# Binding a Sutterella thioester hydrolase with a minibinder

The starting design is a 90-residue minibinder that lays two helices and a strand against a YbgC/YbaW family acyl-CoA thioester hydrolase from Sutterella.

Target sequence: MAHKVFEKPIRVHFSNCDPAGIVFHPQYFVLINELMEDFLEDVAGVGFIEIRRYGVGFPVVSVKTQFTKPSRPSDRLMGQVWVEKIGDKSIRFAFVLKDEAEERLRCVETSVCVKLTSDDQFVSWSIPAEIREALAPYVVESESEFLQIRA

Starting binder: GDDDDDDEEEIEKDLSKVLKMLRKFKGLSPEELFRALQRIFLEDLAEKLEEKVKNGGSGVIVEIRIDPEEFKEYFEKYMKNFYEFARRRR

Predicted complex (target, then binder):
């Protein structure tokens, strides 16, 4: 069975762009993180309220990305998210930003589940079962070569 | 694959070191601690992305991961500024 892909329209704004009128590369990361936050909240209920319910968050600890074509103000892109792998404490997310003609960016982000203890300390933590189950439909059936290009 | 599992274990080990550094700073809410952790990583990532894109040209593949020594530098600076800012608001 094919895995699900979370999709959301993304519009490039002037504030994402440098003076030359193209997206400033770190600003793609802002767009990607916003997409990731929407994905987690809409699919798995992981937002600020879920921190209080489960006591966990999912900080990003690794990013691998490929920039292929510039984007300009008012470009209308489709953002796509799915999951390449769920480990015991980690999630590897995959992202594509594209329009009908071509990709603008491919990205893989790894997040680690972190629990806030009663003494306000952070520790890595096994992903709560409810969150794992919510994400499962988006996990690839087998590892892919999405971003296995040598750096 | 096996290489991916080893990378995740190494990242988890490095994150553990970072999390221990956060234990040194008290008086922050859970939300404030999460925001600090993620913001420091994003700022570090932005600098490294700019450097690698500048040197790599079109079609560049960029890979950045959390590094405890670099995190420590940003975290200490961030928390010093954060406490000074918060103290002024009191």
């Amino acid at each position: 069975m094919a895995h699900k892909v979370f999709e959301k329209p993304i519009r490039v704004h002037f504030s994402n762009c440098d003076p030359a009128g193209i997206v400033f590369h770190p600003q793609y990361f802002v767009l990607i993180n916003e997409l990731m936050e929407d994905f987690l909240e809409d699919v798995a209920g992981v937002g600020f309220i879920e921190i209080r319910r489960y006591g966990v968050g999912f900080p990003v600890v690794s990013v691998k990305t490929q920039f292929t074509k510039p984007s300009r103000p008012s470009d209308r892109l489709m953002g796509q998210v799915w999951v390449e792998k769920i480990g015991d404490k980690s999630i590897r997310f995959a992202f594509v930003l594209k329009d009908e003609a071509e990709e603008r960016l491919r990205c893989v982000e790894t997040s680690v589940c972190v629990k806030l203890t009663s003494d306000d300390q952070f520790v890595s933590w096994s992903i709560p079962a409810e969150i794992r189950e919510a994400l499962a439909p988006y996990v690839v059936e087998s590892e892919s070569e999405f971003l296995q290009i040598r750096a | 694959g096996d290489d991916d599992d080893d990378d995740e274990e190494e990242i988890e080990k490095d994150l553990s070191k970072v999390l221990k550094m956060l234990r040194k700073f008290k008086g922050l809410s859970p939300e404030e601690l999460f925001r600090a952790l993620q913001r420091i990583f994003l700022e570090d990532l932005a600098e490294k992305l700019e450097e690698k894109v500048k040197n790599g040209g079109s079609g560049v593949i960029v890979e950045i991961r959390i590094d405890p020594e670099e995190f420590k530098e940003y975290f200490e600076k961030y928390m010093k500024n954060f406490y000074e800012f918060a103290r002024r608001r009191r």

Helix 1 crosses target Val61, Val112, Val114 and Phe122. Helix 2 runs from target Leu116 past Pro59 to Pro26, and the binder's strand pairs with the target backbone at Val63 and Thr65. All structures and binding effects here are computed, not measured.

Each variant edits the current lead, the best binder so far, which is initially the starting design.

## The helices and the paired strand

Q: Binder Leu19 rests on target Val114, Phe122 and Val123, while Glu31 grazes target Phe48. Is p.Leu19Pro + p.Glu31Ala favourable for binding?

A: No, it is predicted to be very unfavourable. No reliable pose emerges. Proline plausibly disrupts helix 1 where it meets a hydrophobic patch.

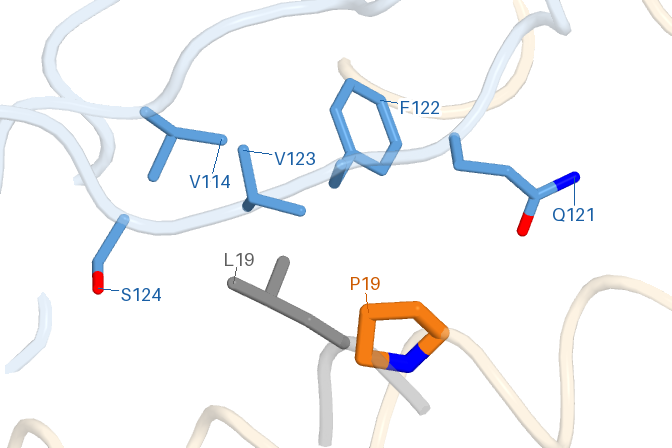
The p.Leu19Pro edit is overlaid on the earlier pose, with the old side chain gray, the new orange, and target residues, including Val114 and Phe122, blue. Here and below, any dashes link polar atoms that lie close in one sampled model; the discussion ignores those that don't recur across predictions.

Q: Binder Leu22, unlike Leu19, has no lasting target contact. What is the effect of p.Leu19Gly + p.Leu22Ala + p.Glu31Asp?

A: Strongly negative, by prediction, and again the binder cannot be placed with confidence. Losing leucine's packing to a flexible glycine is a likely contributor.

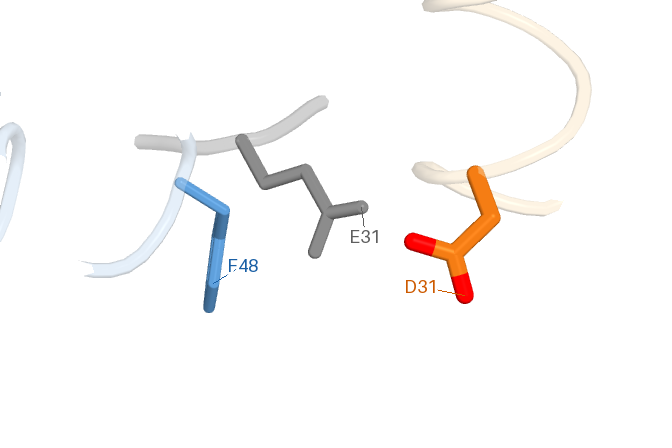
The p.Glu31Asp edit is overlaid on the earlier pose beside target Phe48.

Q: Binder Leu42 brushes target Phe29 and Asn33, Leu49 contacts target Pro26 and Phe67, and Val62 pairs with target Thr65. What would you expect from p.Leu42Ser + p.Leu49Gln + p.Val62Phe?

A: Much weaker binding is expected. Binder Phe62 reaches target Phe67, but Gln49 loses target Pro26. Two polar replacements probably suit this largely nonpolar surface poorly.

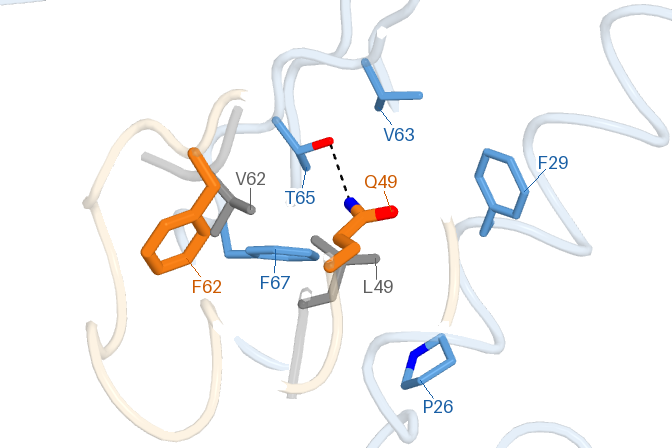
The p.Leu49Gln + p.Val62Phe edits appear with target Pro26, Thr65 and Phe67.

Q: Binder Phe34 sits against target Ile51, Gly57, Val114 and Phe122, and Ile64 pairs with target Val63. Is p.Phe34Tyr + p.Ile64Met a favourable change?

A: Yes, it is predicted to be favourable and becomes the current lead. Binder Tyr34 meets target Phe48, Gly57, Pro59 and Leu116, while Met64 keeps the backbone pairing. The ring may fit better, though either edit could be responsible.

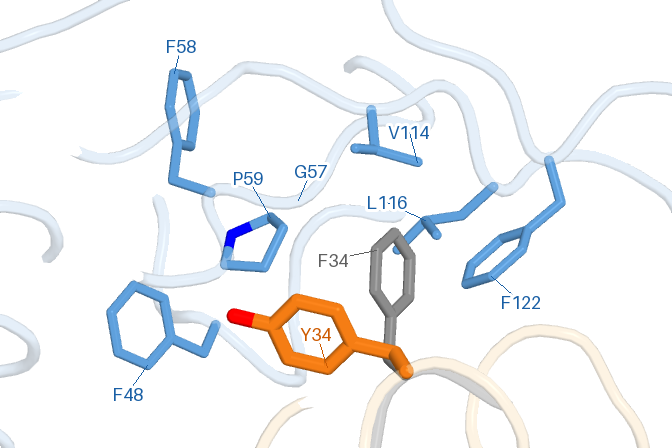
The p.Phe34Tyr edit appears among target Phe48, Gly57, Pro59 and Leu116.

Q: Binder Leu15 touches target Val61 and Val112, Pro30 touches target Leu116, and Phe41 covers target Val60 through Val63. How does p.Leu15Tyr + p.Pro30Val + p.Phe41Met affect binding?

A: The computed effect is strongly negative. With no dependable pose, crowding by tyrosine and loss of the phenylalanine ring are only possible explanations.

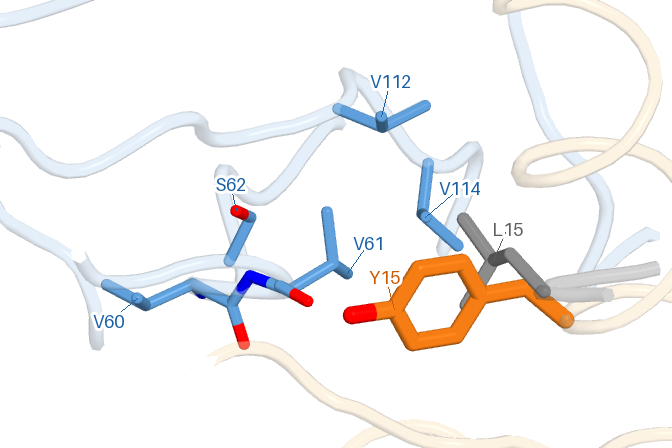
The p.Leu15Tyr edit is overlaid on the earlier pose near target Val61 and Val112.

Q: Binder Leu19 occupies the patch around target Val114, and Leu45 touches target Phe29. What might p.Leu19Tyr + p.Leu45Met do to binding?

A: It is expected to weaken it. Both new residues keep the old partners, and Met45 adds target Val63, although binder Tyr34 loses target Leu116. These contacts do not clearly explain the decline.

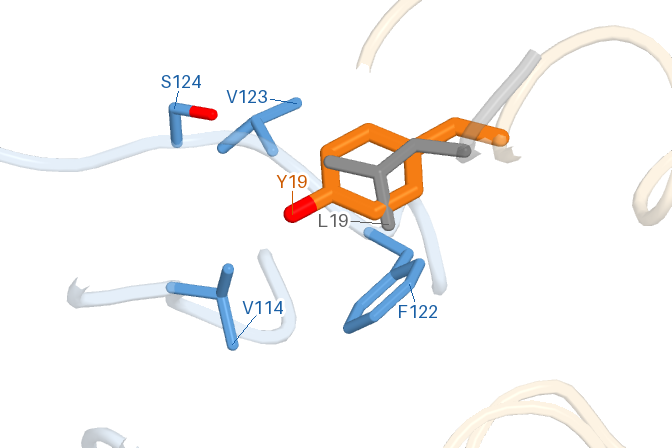
The p.Leu19Tyr edit faces target Val114, Phe122 and Val123.

Q: Binder Gly59 makes backbone hydrogen bonds to target Gln66 and Phe67, and Arg65 touches target Ser62. Is p.Gly59Val + p.Arg65Gln favourable?

A: It is predicted to be about neutral, so the current lead stays. Binder Val59 exchanges those bonds for packing against target Gln66, perhaps an even trade, and Gln65 retains target Ser62.

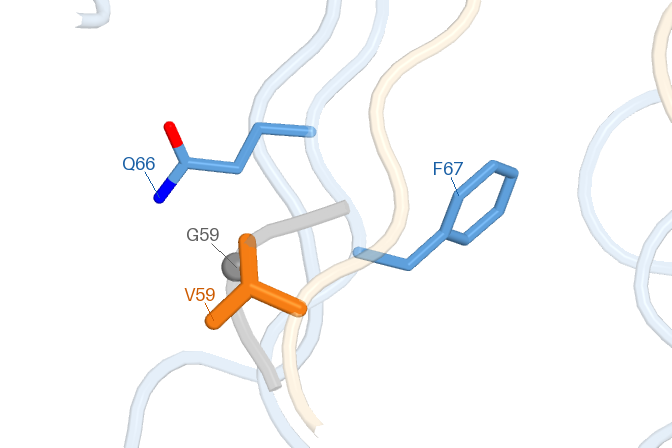
The p.Gly59Val edit lies beside target Gln66 and Phe67.

## Helix 2 and its neighbours

Q: Binder Tyr34 contacts target Phe48, Gly57, Pro59 and Leu116, Leu45 meets target Phe29, and Val60 pairs with target Phe67. What is the effect of p.Tyr34Asp + p.Leu45Tyr + p.Val60Met?

A: Strongly negative, as modelled. Binder Asp34 keeps only target Pro59 and Tyr45 leaves target Phe29, though Met60 stays paired. A small charged group is probably a poor substitute for a ring in hydrophobic surroundings.

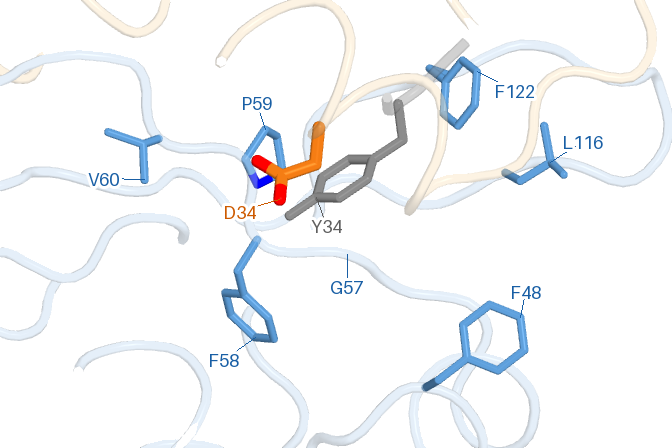
The p.Tyr34Asp edit is shown with target Phe48, Pro59 and Leu116.

Q: Binder Pro30, Phe41 and Leu45 contact target Leu116, Val60 through Val63, and Phe29, respectively. What would you expect from p.Pro30Glu + p.Phe41Gln + p.Leu45Phe?

A: Weaker predicted binding. Binder Glu30 keeps its contact, Gln41 hydrogen-bonds to the backbone of target Val60, and Phe45 shifts to target Val61 and Val63. The new bond may not repay the broad packing lost at position 41.

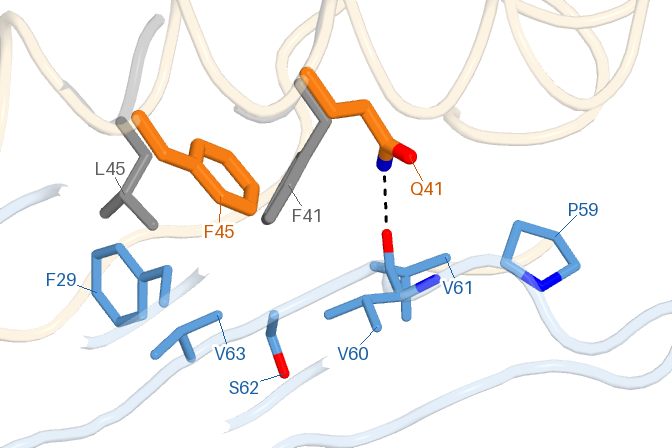
The p.Phe41Gln + p.Leu45Phe edits appear with target Phe29 and Val60 through Val63.

Q: Binder Leu15 lies against target Val61 and Val112, and Arg23 touches target Phe122 and bonds to its backbone. Does p.Leu15Met + p.Arg23Phe favour binding?

A: No, the prediction is unfavourable. Binder Met15 keeps both valines, and Phe23 lies along target Asp120 through Phe122. Its ring cannot replace the lost hydrogen bond, which may contribute.

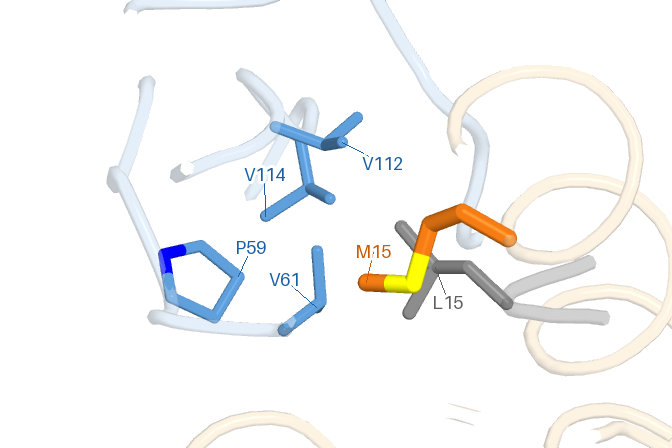
The p.Leu15Met edit faces target Val61 and Val112.

Q: Binder Gln38 touches target Pro59 and bonds to the backbone of target Val60, while Glu63 leans on target Lys64. What is the effect of p.Gln38Ser + p.Glu63Asn?

A: Negative, by prediction. Binder Asn63 keeps its partner, but Ser38 has no stable contact. Serine is probably too short, and removing a negative charge beside lysine may also cost something.

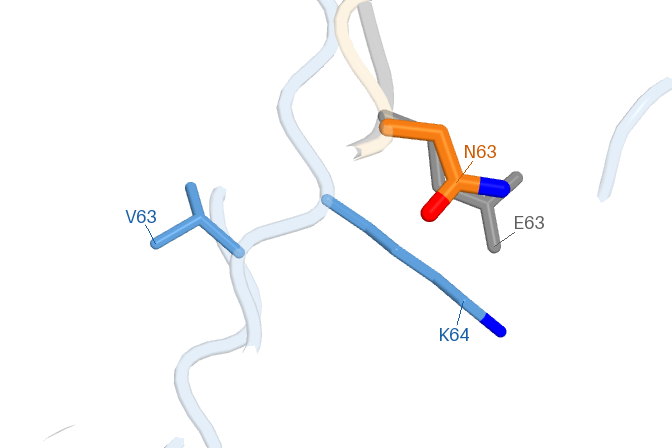
The p.Glu63Asn edit sits beside target Val63 and Lys64.

## Around target Phe122 and along the helices

Q: Binder Arg23 and Leu33 both touch target Phe122, with Arg23 also bonding to its backbone. What might p.Arg23Asn + p.Leu33Lys do to binding?

A: It is expected to strengthen it, and this variant becomes the current lead. Both contacts and the bond survive, binder Asn23 adds target Gln121, and binder Glu31 gains a salt bridge to target Arg52. The helices may settle more favourably, but neither edit is tested alone.

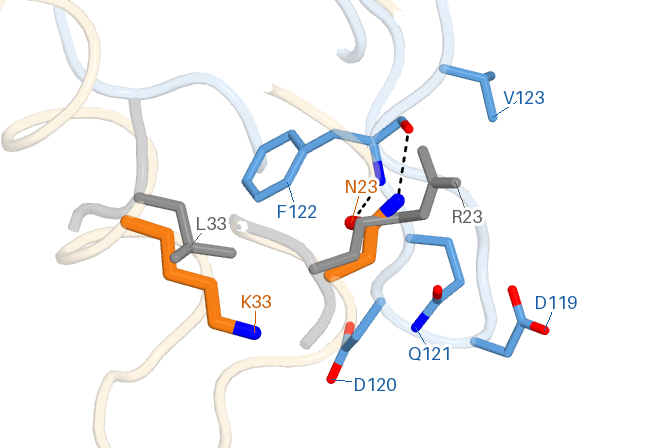
The p.Arg23Asn + p.Leu33Lys edits appear near target Gln121 and Phe122.

Q: Binder Gln38 now bonds to the backbone of target Phe48, while binder Ser16 and Asp44 lack persistent partners. Is p.Ser16Glu + p.Gln38Lys + p.Asp44Gln favourable?

A: Yes, it is computed to be favourable and takes over as the current lead. Binder Glu16 hydrogen-bonds to target Ser124, and Lys38 keeps the backbone bond while adding packing against target Phe48. Either gain could help. Binder Gln44 stays off the interface.

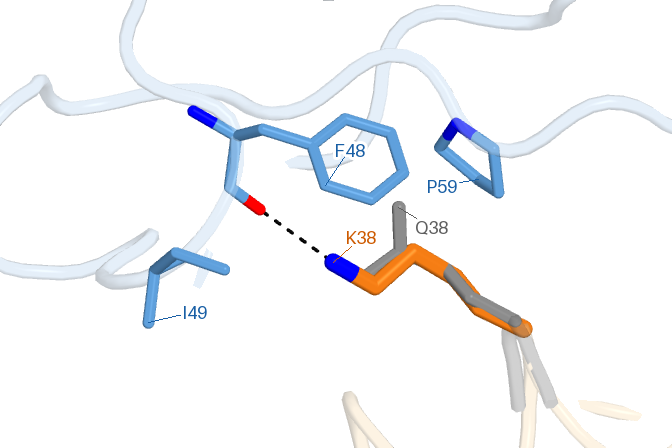
The p.Gln38Lys edit is shown with target Phe48, Ile49 and Pro59.

Q: Binder Leu19 still covers target Val114, Phe122 and Val123, and Asn23 engages target Gln121 and Phe122. How does p.Leu19His + p.Asn23Arg affect binding?

A: The modelled effect is negative. Both positions keep their partners, and His19 adds a bond to the backbone of target Phe122, but binder Glu16 loses its bond to target Ser124. Histidine may be too polar for this patch.

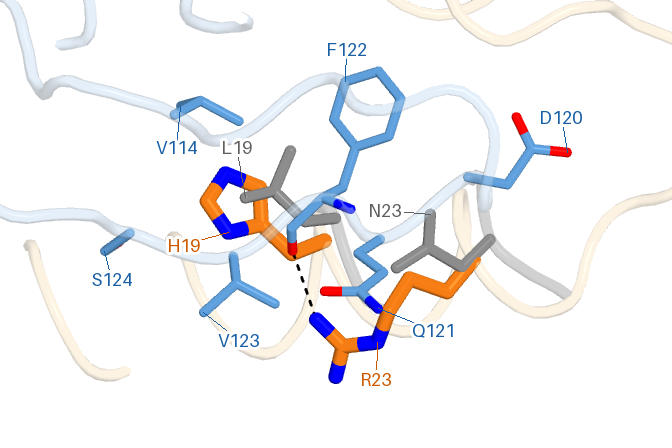
The p.Leu19His + p.Asn23Arg edits face target Val114, Phe122 and Ser124.

Q: Binder Ile11 touches target Val61, and Glu31 forms a salt bridge with target Arg52. What, if anything, would p.Ile11Leu + p.Glu31Gln do?

A: Little change is predicted, and the current lead stays. Binder Leu11 adds target Ser62 and Thr110, while Gln31 swaps the salt bridge for a bond to the backbone of target Ile49. Gains and losses may cancel.

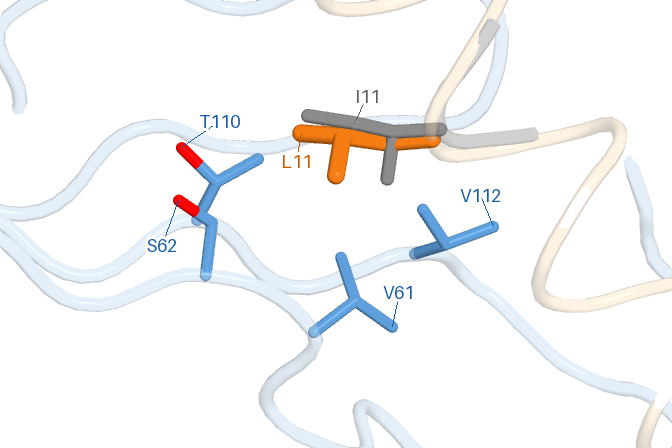
The p.Ile11Leu edit lies near target Val61, Ser62 and Thr110.

Q: Binder Glu12 rests on target Lys89 and Val112, and Leu19 on target Val114, Phe122 and Val123. Is p.Glu12Met + p.Leu19Ala favourable?

A: No, it is predicted to be unfavourable. Binder Met12 keeps both partners, but Ala19 reaches only target Phe122. Alanine seems too small to cover the patch.

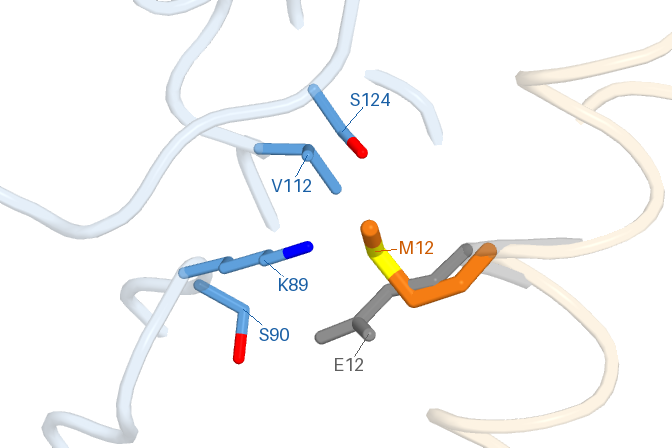
The p.Glu12Met edit appears with target Lys89 and Val112.

## The whole interface

The best design carries p.Ser16Glu + p.Arg23Asn + p.Leu33Lys + p.Phe34Tyr + p.Gln38Lys + p.Asp44Gln + p.Ile64Met and is predicted to bind far better than the start.

Final binder: GDDDDDDEEEIEKDLEKVLKMLNKFKGLSPEEKYRALKRIFLEQLAEKLEEKVKNGGSGVIVEMRIDPEEFKEYFEKYMKNFYEFARRRR

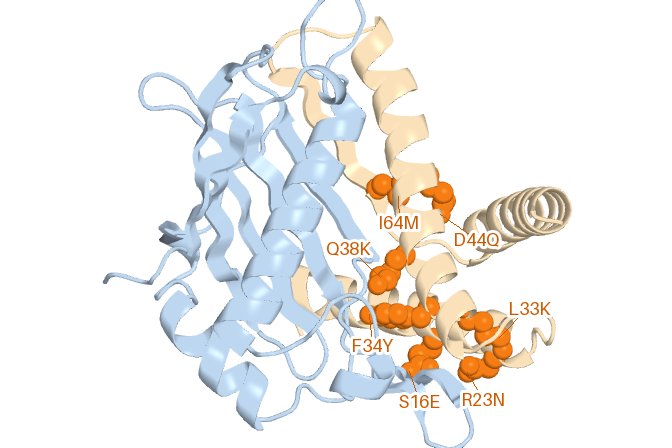
The final complex shows the target in pale blue and the binder in pale orange, with side chains that differ from the start as orange spheres.

The predictions favour a hydrophobic binder face: Leu15 and Leu19 on the target's strand valines, an aromatic ring at 34, Phe41 across target Val60 through Val63, and Leu45 and Leu49 near target Phe29. Alongside it, the binder's strand pairs with the target backbone and tolerates some side-chain changes.

Around that face, they favour polar binder residues able to reach a partner: Glu16 to target Ser124, Asn23 to the backbone of target Phe122, and a long side chain such as Lys38 to target Phe48.

Because the edits come in groups, these individual preferences are inferences. The predictions argue against helix-breaking, small or aromatic replacements for binder Leu19, aspartate at 34, serine at 38, and giving up hydrophobic packing at 41 or 49 for a polar side chain.